# Nanobody recognition of RNA polymerase subunit sigma-70

The target is RNA polymerase subunit sigma-70 from an Oscillospiraceae bacterium.

Target sequence: MLCIMVLQSKDDRSTVKKLFEQYAPMMIYTAQGILKDRALAEDAVSRAFVRLIENLQKFSFKSCNETRGLLVILVRNECFNLLREKRREKAVPPDELPSQGGGETDLPDIVVSEESCGMILKCLARLKPWQKDILRLKALYDYSDAEIAHILGISPGNVRVRLFRARRALSEEIRKEEKSGG

Starting nanobody (both chains numbered sequentially): QVQLVESGGGVVQPGRSLRLSCAASGSISNIVTMGWYRQAPGKQRELVASIFINFGSTNYADSVKGRFTISRDNSKNTMYLQMNSLKPEDTAVYYCYAYELRRRRGFGYEGYRYWGQGTQVTVSS

Here is the predicted structure of the unmutated complex.
Amino acid sequence: MLCIMVLQSKDDRSTVKKLFEQYAPMMIYTAQGILKDRALAEDAVSRAFVRLIENLQKFSFKSCNETRGLLVILVRNECFNLLREKRREKAVPPDELPSQGGGETDLPDIVVSEESCGMILKCLARLKPWQKDILRLKALYDYSDAEIAHILGISPGNVRVRLFRARRALSEEIRKEEKSGG
Amino acid sequence: QVQLVESGGGVVQPGRSLRLSCAASGSISNIVTMGWYRQAPGKQRELVASIFINFGSTNYADSVKGRFTISRDNSKNTMYLQMNSLKPEDTAVYYCYAYELRRRRGFGYEGYRYWGQGTQVTVSS
Repeated sequence: MLCIMVLQSKDDRSTVKKLFEQYAPMMIYTAQGILKDRALAEDAVSRAFVRLIENLQKFSFKSCNETRGLLVILVRNECFNLLREKRREKAVPPDELPSQGGGETDLPDIVVSEESCGMILKCLARLKPWQKDILRLKALYDYSDAEIAHILGISPGNVRVRLFRARRALSEEIRKEEKSGG
Repeated sequence: QVQLVESGGGVVQPGRSLRLSCAASGSISNIVTMGWYRQAPGKQRELVASIFINFGSTNYADSVKGRFTISRDNSKNTMYLQMNSLKPEDTAVYYCYAYELRRRRGFGYEGYRYWGQGTQVTVSS
């Protein structure tokens, strides 16, 4: 399968070229859904691949699902960057920014059980897209904060704030789900 | 600033070929993608083909795949669209397109989109 071939490539240029050929249509489709503009969607995909090239050594292509998920996250992030750029002339995007710190969010080490996994995934599905994305990068794809900063094109401080907010949001959703169950 | 100048449009019979050219000039070092869009009367502008400059990967609309070929001559800063087996459905104004991406301070980008003036391609008997 083409995805497996990409995961086994040792040539950086060949890897990026294969990823583009296989995934650019899906990424354009995803970007069109967010941006509602084909030219902007093409721009977002171009930006995502520049990000990929600049940080290729930091990306892990362990499986087809993980590779597809990572590329979706990259293009979604560039879509939000483009929207912020347009709003820079007016205002910062309101509900998409981390706005305040709370108390410490301490996500426990993953409890390995089918019941815990199912509930966590259900709660993740309720989070805002950027919250899900950063948690996936950290918790599922196992990237460091420094790697996430490079992948998303944001400061390490911003990564820490976004992770704190996303973990807190997840904890709140888990708490709600446990109460409704009981 | 980037300037794009298209050439090579014209009127041809079905089944024939045309080659469009797009010469890029100005501050072109930060262009990351170039390509062609087209707009037929009464239709929305659509991607025809694009090329990612850094590694030469191409993307084609399904309607032109196998018939059109995008290429680039680095020595002349010129992009080409070879259009073979032309059909009446290919009749449109063809626009050269470039996307420039400059690094902002820190980790962000600034993107700039450039369009050519357009060149008419008409395929009719």

All structures and outcomes here come from computational prediction, and none is measured in the laboratory.

## 1. S57T and Y109T

This variant pairs S57T in CDR2 with Y109T in CDR3, and predicted affinity decreases sharply. In the starting design, S57 touches the target's F20, while Y109 lies against target V50, R51 and E54 and hydrogen-bonds to E54. The variant cannot be placed reliably. Threonine probably lacks the reach to replace the tyrosine, although either substitution could be responsible. The starting design remains the running best.

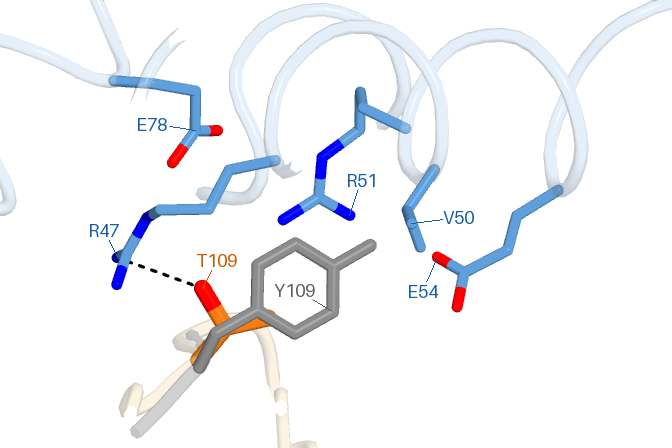
Y109T beside target V50, R51 and E54, with the old side chain gray, the new one orange and target residues blue. These views use one predicted model apiece and draw its polar contacts as dashes; a bond that most other predictions lack is treated as absent in the text.

## 2. Y99R and Y109R

With Y99R and Y109R, both in CDR3, predicted binding is greatly reduced. Y99 ordinarily rests against target D43, S46 and R47 and hydrogen-bonds to R47. Arginines might pair with the target's D43 and E54, but they also bring positive charge toward its R47 and R51. No dependable complex emerges, and the two effects cannot be separated.

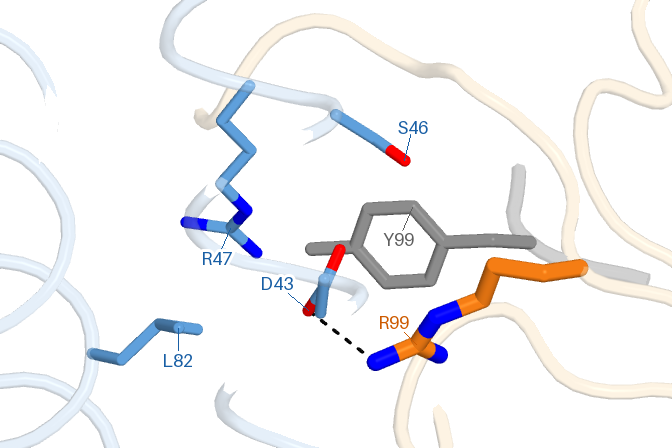
Y99R near target D43, S46 and R47.

## 3. Y99F

Y99F alone causes a large decrease in predicted affinity. Phenylalanine keeps the ring and lacks only the hydroxyl, yet the binder's position becomes uncertain. This suggests that the hydrogen bond to target R47 matters, and that a plain hydrophobic ring is poorly suited to this polar patch.

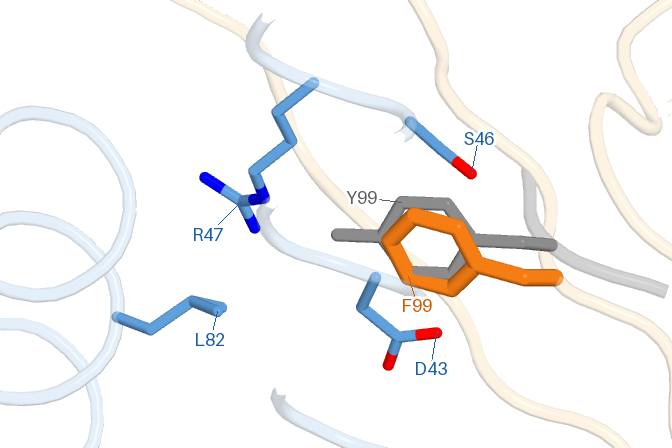
Y99F with target D43, S46 and R47.

## 4. Y99K

The substitution Y99K also leaves predicted binding much reduced. Lysine could in principle pair with target D43, but it offers no flat ring and cannot accept a hydrogen bond from target R47, whose charge it shares. With no trustworthy arrangement to inspect, this explanation remains an inference.

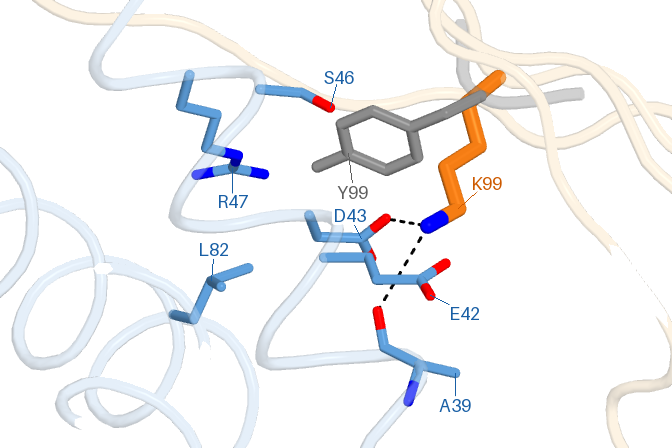
Y99K among target E42, D43, S46 and R47.

## 5. V32Y and G111Q

Combining V32Y in CDR1 with G111Q in CDR3 decreases predicted affinity steeply. In the running best, V32 makes a hydrophobic contact with target V50, and G111 only grazes target R47 and E85. Both replacements are bulkier, so crowding or a change in loop shape could explain why the variant has no well-defined placement. Neither can be singled out.

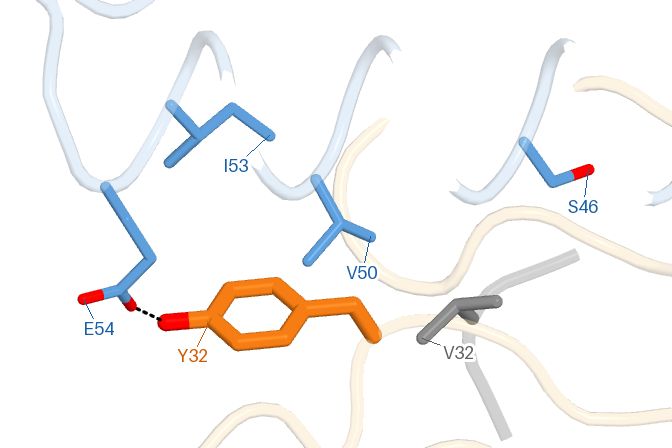
V32Y beside target V50, I53 and E54.

## 6. F107Y and E110K

When F107Y and E110K enter CDR3 together, predicted binding is improved. F107 lies against target H150 and the stretch from G153 to P156, with a backbone hydrogen bond to target R51. Y107 preserves all of this and also reaches target A149. E110 only brushes target E85, and K110 has no persistent partner. Elsewhere, the binder's Y97 loses its hydrogen bond to target D43.

The gain may come from broader ring contact, from removing a negative charge near E85, or from both. The pair is carried forward as the running best.

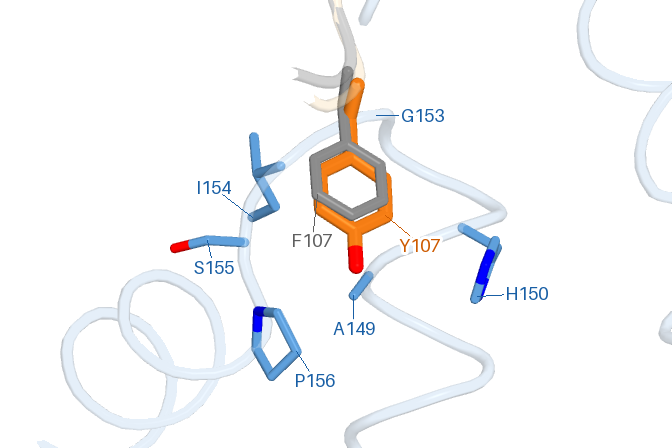
F107Y against target A149, H150 and G153 through P156.

## 7. S50T and L101T

S50T in CDR2 and L101T in CDR3 together bring a large decrease in predicted affinity. S50 has only marginal contact with target E42, whereas L101 fits against target R47 and V50. The variant yields no reliable complex. A shorter, more polar side chain at 101 is a plausible cause, though S50T may contribute.

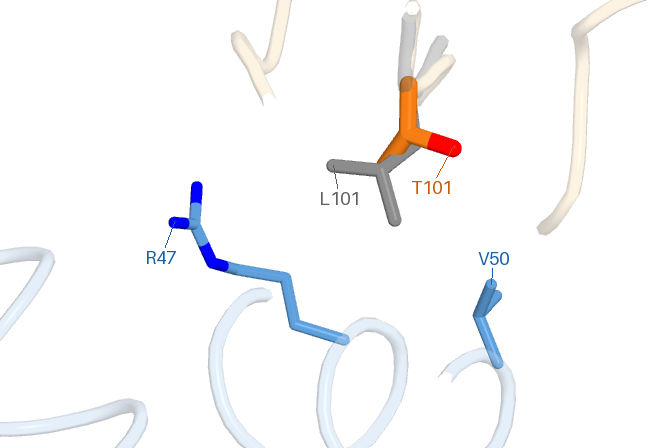
L101T near target R47 and V50, with the variant laid onto the earlier design's pose.

## 8. Y99N and G108Q

Predicted binding is strongly reduced by the CDR3 pair Y99N and G108Q. Asparagine can form hydrogen bonds, but is probably too short to reproduce Y99's contacts with target D43, S46 and R47. G108 skims target G153, and replacing it may restrict the loop. The binding geometry is unresolved, so the result fits a need for tyrosine at 99 without independently establishing it.

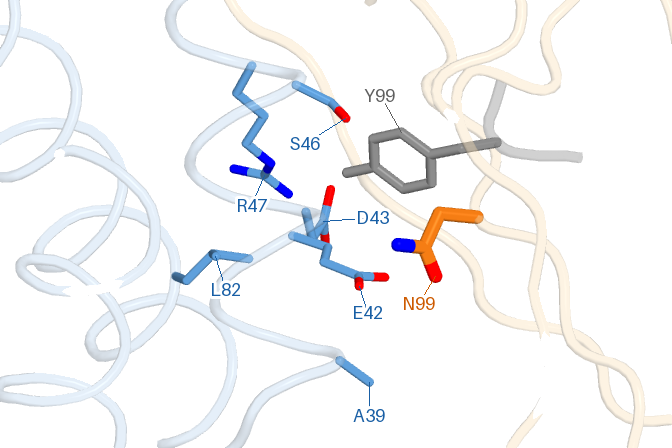
Y99N near target D43, S46 and R47.

## 9. R113K

With R113K in CDR3, predicted affinity decreases. R113 forms a salt bridge with target D43 and a hydrogen bond to the backbone of target A39. Lysine retains the salt bridge but loses the hydrogen bond, while the binder's F55 gains contact with target K17. Charge alone seems insufficient: arginine's broad guanidinium group can serve both partners at once, and it stays in the running best.

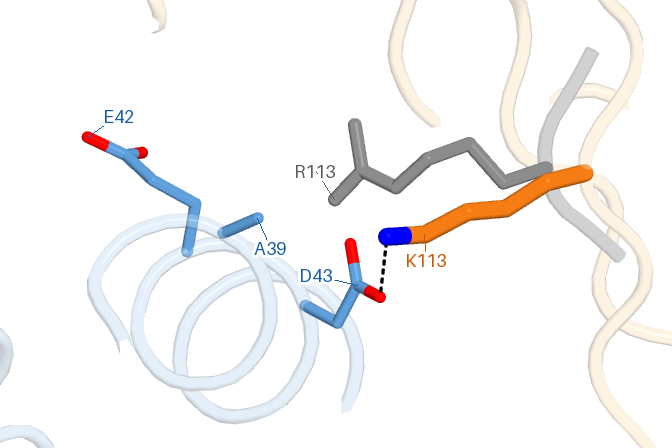
R113K beside target A39, E42 and D43.

## 10. F52M

Under the CDR2 substitution F52M, predicted binding is reduced. F52 sits against a hydrophobic patch formed by target F49, V50 and I53. Methionine keeps F49 and touches target F20, but loses V50 and I53. A slender, flexible chain apparently covers this surface less well than an aromatic ring.

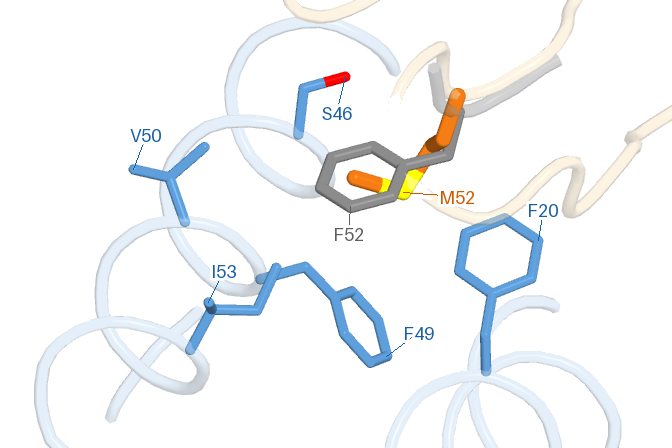
F52M among target F20, F49, V50 and I53.

## 11. T33V and Y107F

This variant combines T33V in CDR1 with the reversion Y107F, and predicted affinity decreases greatly. Valine resembles threonine in shape but lacks the hydroxyl for T33's hydrogen bond to target S46. The reversion restores a ring that did not reach target A149 in the starting design. No credible placement is found. Since the starting design accommodates F107, suspicion falls on T33V, but its effect is not isolated.

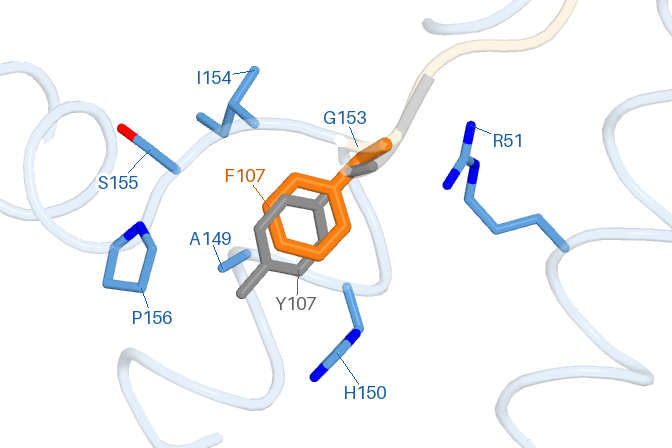
Y107F beside target A149, H150 and G153 through P156.

## 12. F55Y and Y109V

For F55Y in CDR2 with Y109V in CDR3, predicted binding is severely reduced. F55 nestles against target R13, V16 and I53, where an added hydroxyl might be awkward to bury. Valine at 109 cannot supply the side-chain hydrogen bond to target E54 or a ring to cover target V50 and R51. The complex is again poorly defined. All three variants replacing Y109 fare badly, although each carries a second substitution.

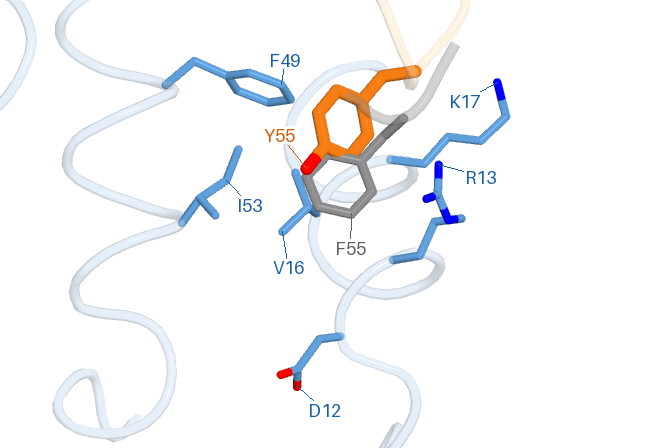
F55Y near target R13, V16, K17 and I53.

## 13. L101S

On its own, L101S produces a steep decrease in predicted affinity. Leucine's contacts with target V50 and R47 give way to an uncertain binding arrangement. Serine is probably too small and polar to cover the valine and the aliphatic part of the arginine. The same reasoning fits the threonine in variant 7.

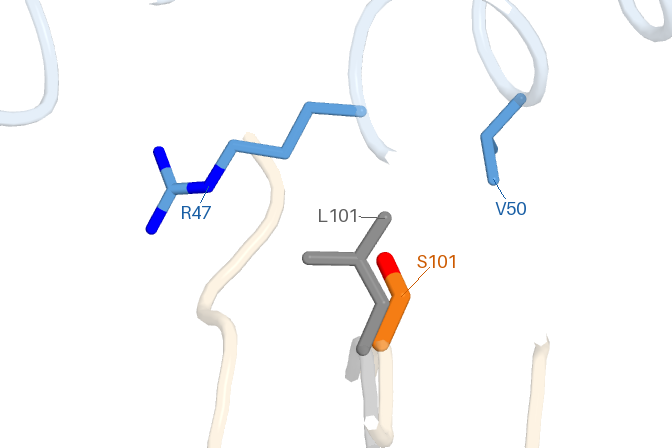
L101S with target R47 and V50.

## 14. N54P

N54P changes CDR2, and predicted affinity increases. Like asparagine, proline contacts target I53, and it adds a hydrogen bond from its backbone to target R13. Nearby, the binder's F55 gains contact with target K17, and its S57 now touches and hydrogen-bonds to target E21. Proline restricts the backbone, so it may hold the loop in a shape that suits this target helix. The variant becomes the running best.

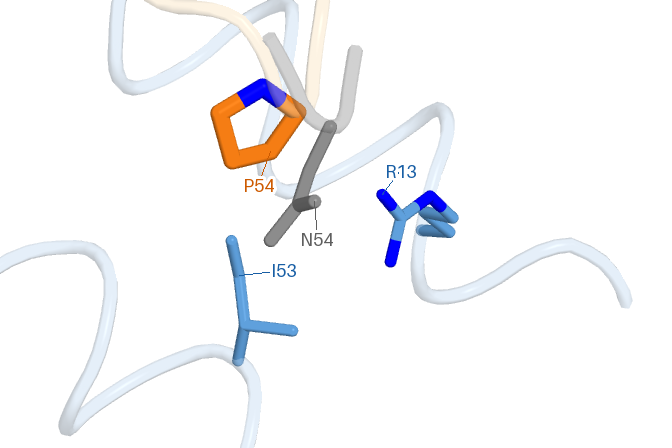
N54P beside target R13 and I53.

## 15. F52E

After F52E, predicted binding is greatly reduced. In the running best, F52 contacts target F20, S46, F49, V50 and I53. Glutamate keeps F20 and hydrogen-bonds to S46, but abandons the other three. The binder's F55 picks up target F49, while the links from P54 to target R13, F55 to target K17 and S57 to target E21 disappear. A charge on this hydrophobic patch appears to unsettle the surrounding loop.

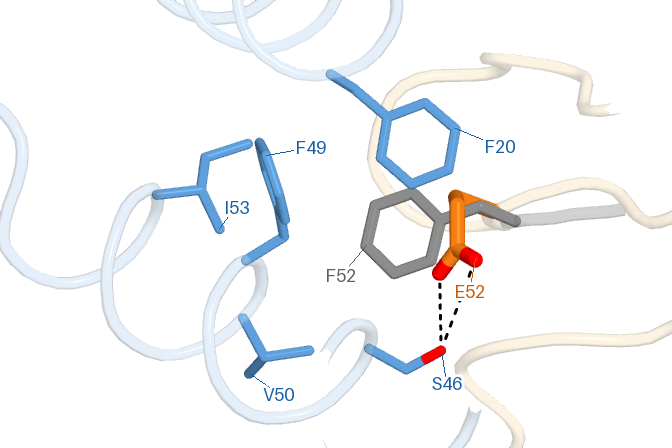
F52E among target F20, S46, F49, V50 and I53.

## The final design and what the target favors

The overall best is variant 14, carrying N54P, F107Y and E110K. Its predicted binding is greatly improved over the start, and its modelled interface is moderately confident.

Final sequence: QVQLVESGGGVVQPGRSLRLSCAASGSISNIVTMGWYRQAPGKQRELVASIFIPFGSTNYADSVKGRFTISRDNSKNTMYLQMNSLKPEDTAVYYCYAYELRRRRGYGYKGYRYWGQGTQVTVSS

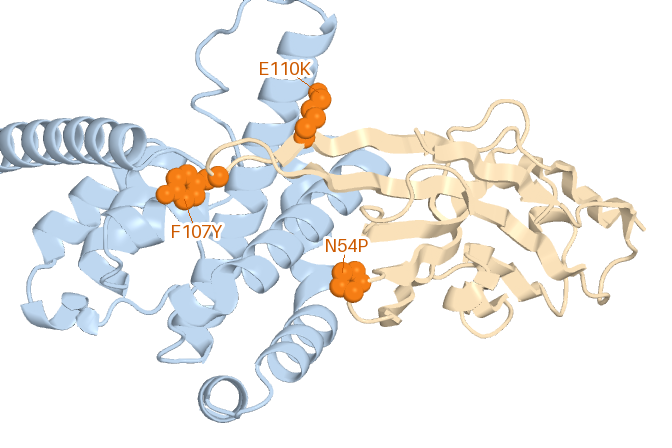
The whole final complex, with the target pale blue, the binder pale orange and side chains that differ from the start as orange spheres.

The predictions favor hydrophobic coverage of the target's F49, V50 and I53. Binder position 52 does best with an aromatic ring, and position 101 with leucine against target V50 and R47. Proline at 54 appears to help CDR2 engage the helix bearing target R13, K17 and E21.

At the polar sites, the predictions favor side chains that do two jobs. Y99 supplies both a ring and a hydrogen bond at target R47, and R113 offers charge and extra hydrogen-bonding capacity around target D43. Tyrosine at 107, against target A149 to P156, is favored together with K110, though their shares are unknown. Paired substitutions give weaker grounds for keeping V32, T33, F55 and Y109.

The changes to avoid, on these predictions, are a charged or flexible side chain at 52, a small polar one at 101, and even the conservative-looking Y99F and R113K, each of which removes a group that makes a specific hydrogen bond.